The target is a UspA domain-containing protein from unclassified Chloroflexota.

Target sequence: MQVRRILVSLGGASVDADVIRTAVTLAKANKAEVTAIHVIEVRWNMALDAVLEAETERGEVLLDDAAKIASQSGLTIETELLQAREAAAAIIDTAREKKADLIVLGMPFRKRLGRVYVGRTVQNVYTGAPCAVLAYRQEELG

Starting minibinder sequence: MSELKKAAREVARELLKARSKEEMKRLGREALAREGPKLKDPEDREELAKVVERLVERNSAVKRKTPNGFEPMVVV

Folding the sequences together gives this model.
Amino acid sequence: MQVRRILVSLGGASVDADVIRTAVTLAKANKAEVTAIHVIEVRWNMALDAVLEAETERGEVLLDDAAKIASQSGLTIETELLQAREAAAAIIDTAREKKADLIVLGMPFRKRLGRVYVGRTVQNVYTGAPCAVLAYRQEELG
Amino acid sequence: MSELKKAAREVARELLKARSKEEMKRLGREALAREGPKLKDPEDREELAKVVERLVERNSAVKRKTPNGFEPMVVV
Repeated sequence: MQVRRILVSLGGASVDADVIRTAVTLAKANKAEVTAIHVIEVRWNMALDAVLEAETERGEVLLDDAAKIASQSGLTIETELLQAREAAAAIIDTAREKKADLIVLGMPFRKRLGRVYVGRTVQNVYTGAPCAVLAYRQEELG
Repeated sequence: MSELKKAAREVARELLKARSKEEMKRLGREALAREGPKLKDPEDREELAKVVERLVERNSAVKRKTPNGFEPMVVV
């Protein structure tokens, strides 16, 4: 597997810092390019291009924070903020558009009523991705 | 190829208006009918139809490019 173009999907959870650090480590080892994205999910009762001020501000901050983490390790990354009806579809389409050979995303999950859940976005990206997928499981279970 | 990508982006913009999957399908058909004839190459017209089908199935996304601008994401 050649790793030249890594797509990082950041969901806005505490695991994001570890996700981006993992991707940066892999990118430096392989001299790969990194694009980090965040997807704002838009409900059908709104236009896909609706102005979502609070969500946009949060997305810009989390992507800026990811870029700072990468820069501290000597890597300049590209970031993009997206809006979509389904995050997994947007992640997969971005991977195709960027010709990514690896998707890195976080797997924040919690134990709920004795059951451990893997999020739908992770599941759908895993089954639908056009390239390798690396899911970083959050160290702490909630 | 550039003309195909331009047509696909125009279809994607029309799909931004959709408020349901049923509307996605309707708007896709209407946009294809408008944009398809602008393409002179029959093979490009066929490819546009495939792109529209994918856009409708996958519920399109937009990229934030400027403070007041979104750009449809289109994979040809």

All structures and effects described here are computed predictions of the binding interface, not measurements.

Round 1 gives the starting binder, the initial reference, isoleucine in place of Ala61 and aspartate in place of Val75. These loop residues touch target Ala84 and Asp93, respectively. The design ranks worse. The binder shifts, Ile61 only grazes the target, and Asp75 has no stable contact, possibly because acidic target Asp93 repels it.

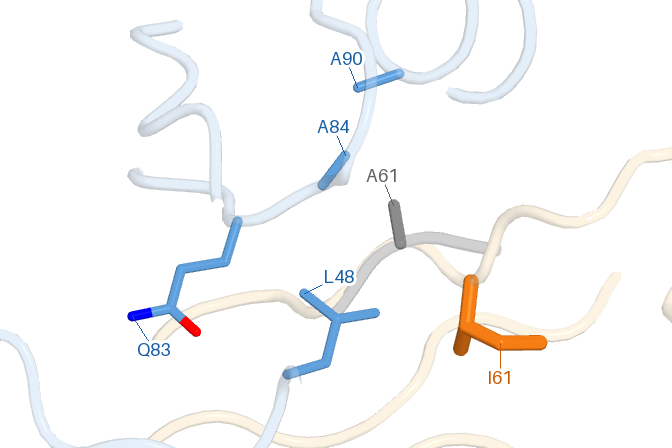
Isoleucine in place of Ala61 near target Leu48, Gln83 and Ala84, with the old side chain gray, the new one orange and target residues blue. Dashes in these pictures mark polar contacts in a single prediction; the text follows the consensus of the predictions, so the two can differ.

Round 2 tests alanine in place of Leu16, which lies against target Leu48 and Asp49, and glycine in place of Arg58, which forms a salt bridge with target Asp93 near the like-charged Arg96. The ranking is essentially unchanged, and neither edit is kept. Ala16 adds a backbone hydrogen bond to target Leu48 while Gly58 loses the salt bridge, so the effects may cancel.

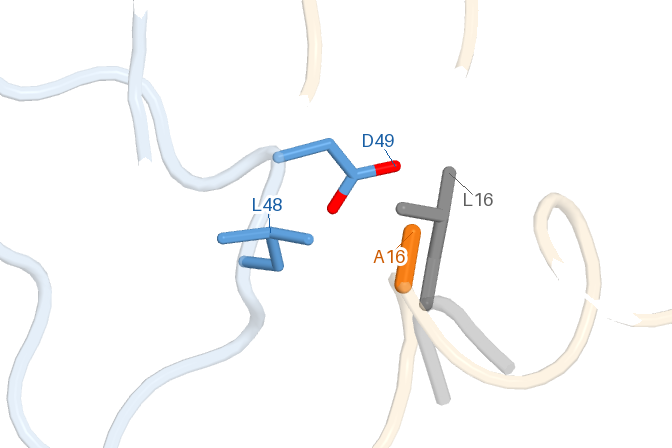
Alanine in place of Leu16, with target Leu48 and Asp49.

Round 3 combines alanine in place of Leu16 with leucine in place of Lys63, a strand residue that touches target Leu82 and pairs with Glu97 near Lys98. The pair is predicted to boost binding and becomes the reference. Ala16 again bonds to the backbone of target Leu48. Leu63 rests against target Leu48 and Asp49 and forms a backbone hydrogen bond with Gln83, while binder Val62 now lies against target Leu82 and Ala90. The strand appears to settle differently, with nonpolar side chains facing both target leucines.

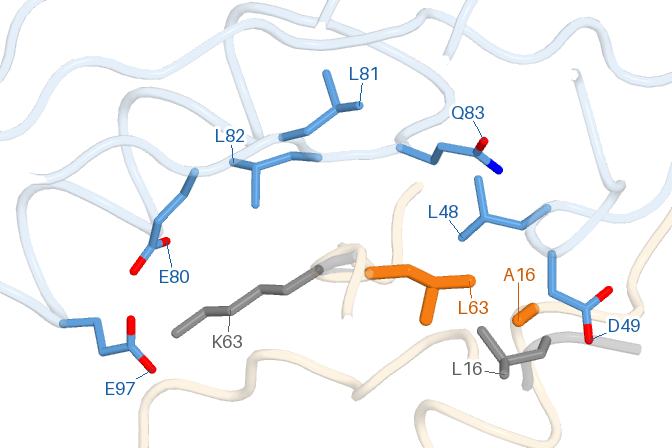
Leucine in place of Lys63 and alanine in place of Leu16, with target Leu48, Asp49, Leu82, Gln83 and Glu97.

Round 4 puts leucine in place of Ala16, the backbone partner of target Leu48, and threonine in place of Ser60, which brushes target Ala84 and Arg85. The predicted effect is negative. Thr60 reaches target Ala89, but Leu16 touches Leu48 without the hydrogen bond, perhaps because its bulk holds the backbones apart.

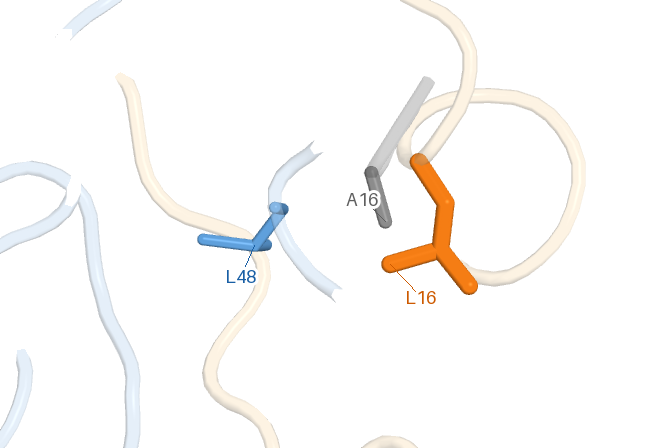
Leucine in place of Ala16, with target Leu48.

Round 5 introduces proline in place of Ala16, next to target Leu48, and methionine in place of Val62, which contacts target Leu82, Ala90 and Asp93. This design ranks lower. Proline, which has no amide hydrogen to donate, loses the backbone bond, and Met62 trades target Leu82 for Ala84. Either loss could be responsible.

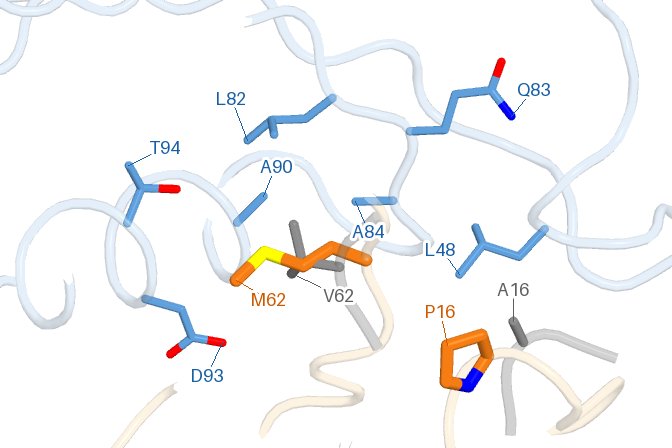
Methionine in place of Val62 and proline in place of Ala16, with target Leu48, Leu82, Ala84 and Ala90.

In round 6, leucine in place of Ala16 accompanies valine in place of Lys65. The old residues form backbone bonds with target Leu48 and Leu81, respectively. The edits are predicted to diminish binding. Val65 keeps its bond and adds contact with target Leu82 and Gln83, so the bond lost again at position 16 is the likelier cause.

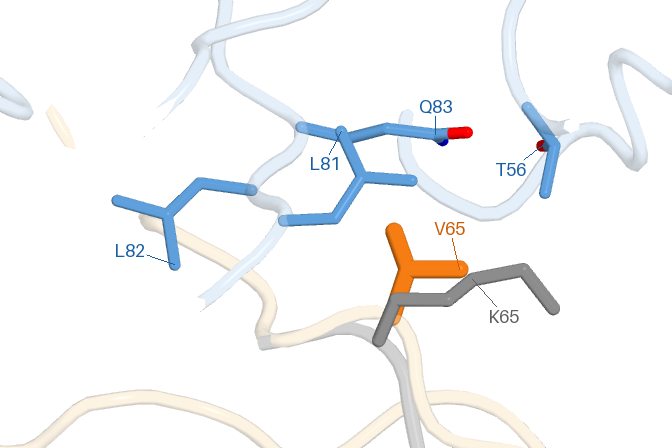
Valine in place of Lys65, with target Leu81, Leu82 and Gln83.

Round 7 tests valine in place of Arg19, which hydrogen-bonds to the backbone of target Asn45, and arginine in place of Phe70, which rests on target Asp49 and Gln83. The design ranks about level, and the reference stays. Val19 touches target Met46 and Ala47 without the bond, a loss possibly offset by new hydrogen bonds from Arg70 to target Thr56 and Gln83.

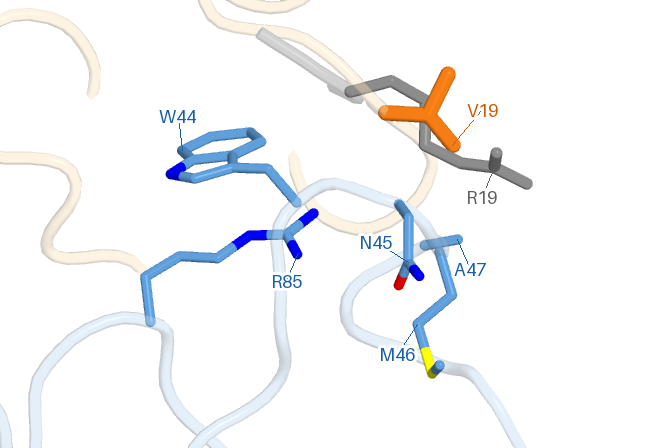
Valine in place of Arg19, with target Asn45, Met46 and Ala47.

Round 8 has isoleucine in place of Arg19, beside target Asn45 and Met46, and asparagine in place of Leu63, beside target Leu48 and Asp49. It ranks far worse. Ile19 touches only target Met46, and Asn63 keeps the backbone bond to Gln83 but loses Asp49. Since valine was tolerated at 19, the likelier problem is a polar amide against the nonpolar target Leu48.

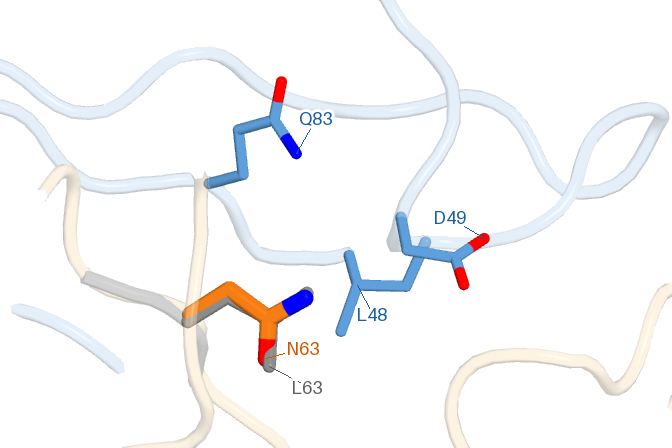
Asparagine in place of Leu63, with target Leu48, Asp49 and Gln83.

Round 9 introduces phenylalanine in place of Ala18, whose backbone bonds to target Arg85, and leucine in place of Val62, which meets target Leu82, Ala90 and Asp93. The predicted effect is strongly negative. Both new residues keep those contacts, though binder Arg19 loses its bond to target Asn45. Crowding is possible, but the contacts do not explain so large a drop.

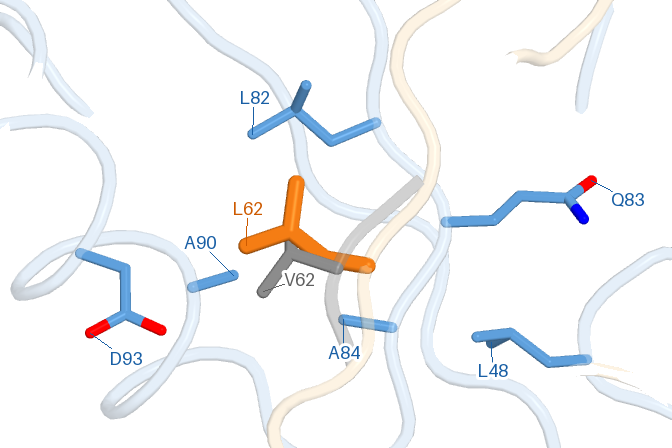
Leucine in place of Val62, with target Leu82, Ala90 and Asp93.

Round 10 puts alanine in place of Lys65, paired with target Leu81, and leucine in place of Phe70, next to target Asp49 and Gln83. Predicted binding is little changed, and the reference stands. Both positions retain their contacts, suggesting that 65 works mainly through its backbone and that 70 needs no aromatic ring.

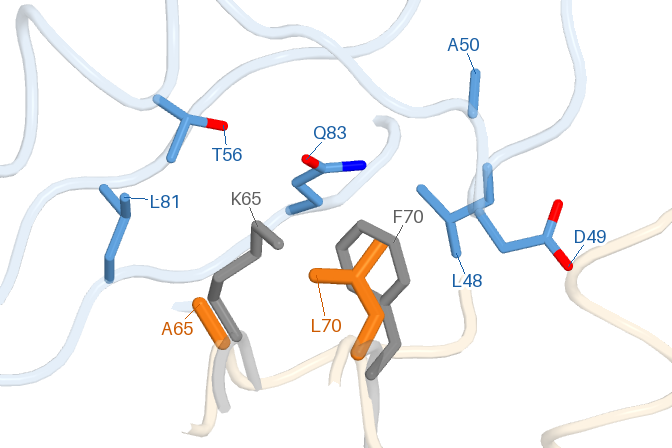
Leucine in place of Phe70 and alanine in place of Lys65, with target Asp49, Leu81 and Gln83.

Round 11 tries methionine in place of Arg19, bonded to target Asn45, and isoleucine in place of Phe70, against target Asp49 and Gln83. The predicted effect is neutral, and neither is adopted. Ile70 preserves its contacts, while Met19 lies along target Asn45, Met46 and Ala47, which may make up for the missing hydrogen bond.

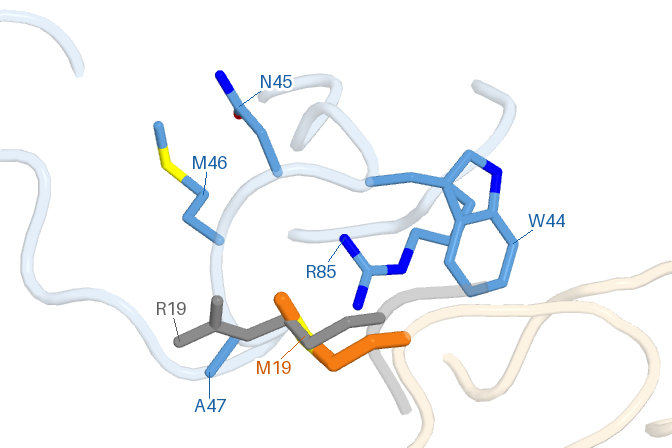
Methionine in place of Arg19, with target Asn45, Met46 and Ala47.

Round 12 combines glutamate in place of Ser20, at the fringe of target Trp44, with lysine in place of Val62, against target Leu82, Ala90 and Asp93. The pair is predicted to diminish binding sharply. Glu20 remains peripheral. Lys62 forms salt bridges with target Asp93 and Glu97, but binder Arg58 and Met73 lose their contacts with Asp93. A long, charged side chain probably fits this partly nonpolar site poorly and displaces its neighbors.

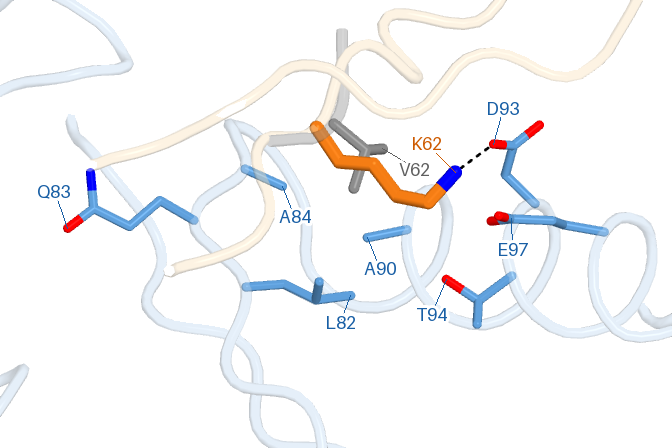
Lysine in place of Val62, with target Leu82, Ala90, Asp93 and Glu97.

Round 13 tests tryptophan in place of Arg58, the salt-bridge partner of target Asp93, and threonine in place of Val75, which touches target Asp93, Arg96 and Glu97. The design ranks lower. Trp58 reaches target Ala89, Ile92 and Asn124 but gives up the bridge, and Thr75 retains only Arg96. The ring's new contacts apparently fail to cover these losses.

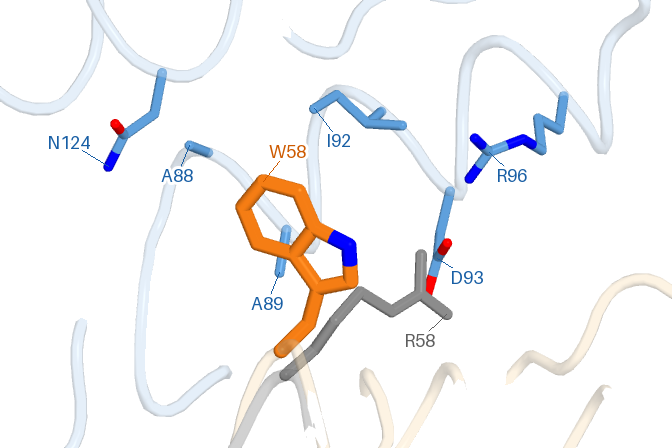
Tryptophan in place of Arg58, with target Ala89, Ile92, Asp93 and Asn124.

Round 14 introduces valine in place of Ala61, which skims target Leu48, Gln83 and Ala84, and valine in place of Met73, which lies on target Asp93, Thr94 and Glu97. The design ranks higher and becomes the reference. Val61 now sits against target Leu48, and Val73 touches only Glu97. Added nonpolar contact with Leu48 is a plausible gain, although the edits are not tested separately and the larger isoleucine made little contact there in round 1.

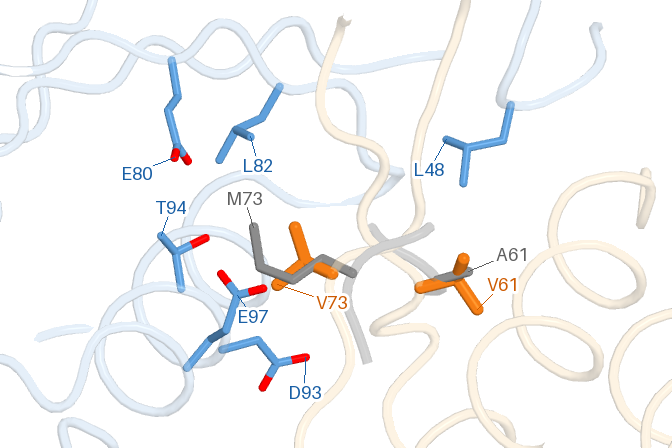
Valine in place of Met73 and of Ala61, with target Leu48, Asp93, Thr94 and Glu97.

Round 15 has alanine in place of Lys21, which grazes target Trp44, and histidine in place of Arg58, now near target Arg96 with no salt bridge. The ranking hardly moves, and the reference holds. Neither new residue makes lasting contact, suggesting that both positions contribute little here.

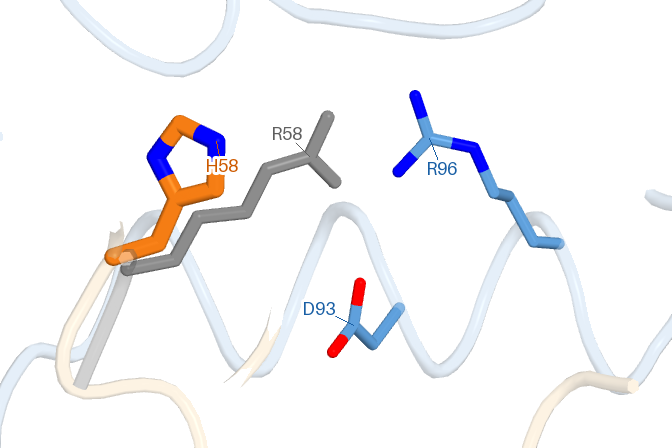
Histidine in place of Arg58, with target Asp93 and Arg96.

Round 16 tests phenylalanine in place of Leu63, against target Leu48 and Asp49, and histidine in place of Phe70, against target Asp49 and Gln83. Predicted binding stays similar, so the edits are dropped. Phe63 reproduces the leucine's contacts, consistent with a preference for nonpolar side chains there. His70 loses target Asp49 but hydrogen-bonds to Gln83.

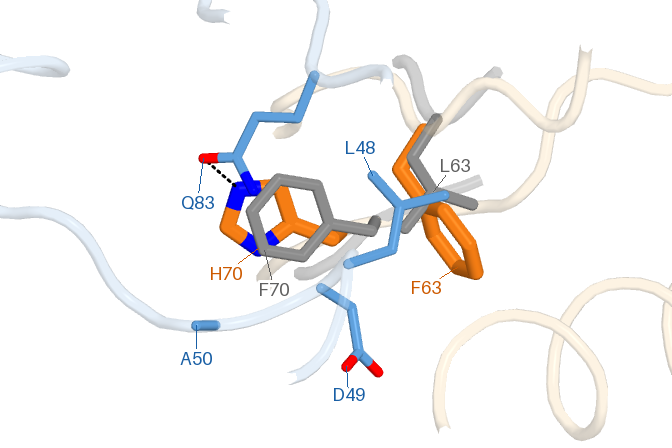
Phenylalanine in place of Leu63 and histidine in place of Phe70, with target Leu48, Asp49 and Gln83.

Round 17 puts serine in place of Met24, which contacts target Trp44, and phenylalanine in place of Val75, which contacts target Arg96 and Glu97. The design ranks about the same, and the reference is retained. Ser24 largely lets go of target Trp44, but binder Lys21 moves against it and Phe75 adds target Asp93, which may compensate.

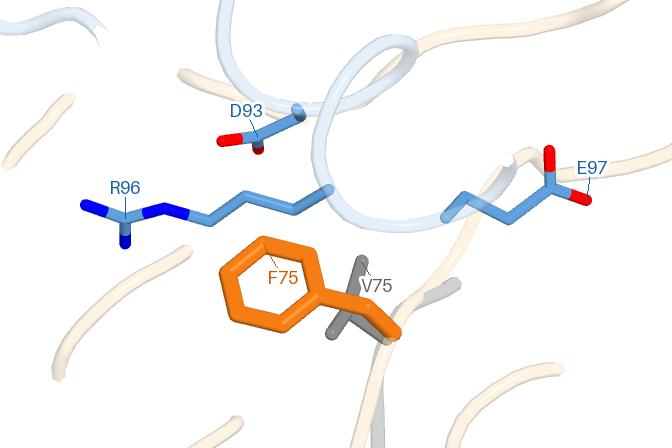
Phenylalanine in place of Val75, with target Asp93, Arg96 and Glu97.

The best design is the one from round 14, carrying Ala16, Val61, Leu63 and Val73. It ranks far better than the start, and its interface is predicted with confidence.

Final sequence: MSELKKAAREVARELAKARSKEEMKRLGREALAREGPKLKDPEDREELAKVVERLVERNSVVLRKTPNGFEPVVVV

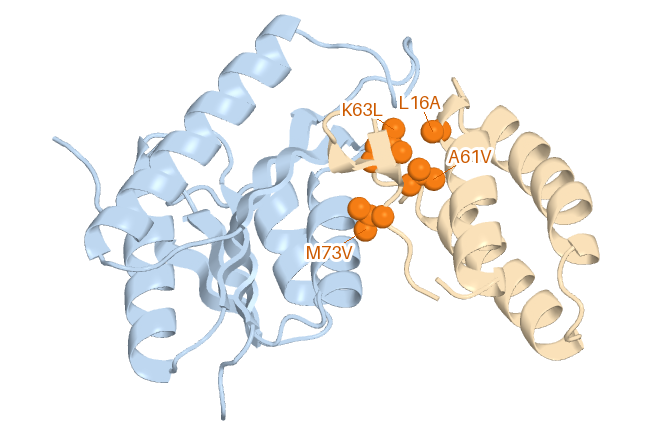
The final complex, with the target pale blue, the binder pale orange and side chains that differ from the start as orange spheres.

The predictions favor a binder that pairs its backbone with target Gln83 and Leu81, through positions 63 and 65, and surrounds target Leu48 with nonpolar side chains. That means alanine at 16, which allows a backbone bond to Leu48, valine at 61, and leucine or phenylalanine at 63. Position 62 appears to need a compact valine against target Leu82 and Ala90. Along the target helix bearing Arg96 and Glu97, the favored binder has valine at 73 and valine or phenylalanine at 75. Binder position 70 tolerates varied chemistry, and 19 accepts arginine, valine or methionine.

Because all edits came in pairs, these assignments are inferences. The predictions argue against leucine or proline at 16, longer side chains at 62 even when they add salt bridges, asparagine at 63, and aspartate or threonine at 75.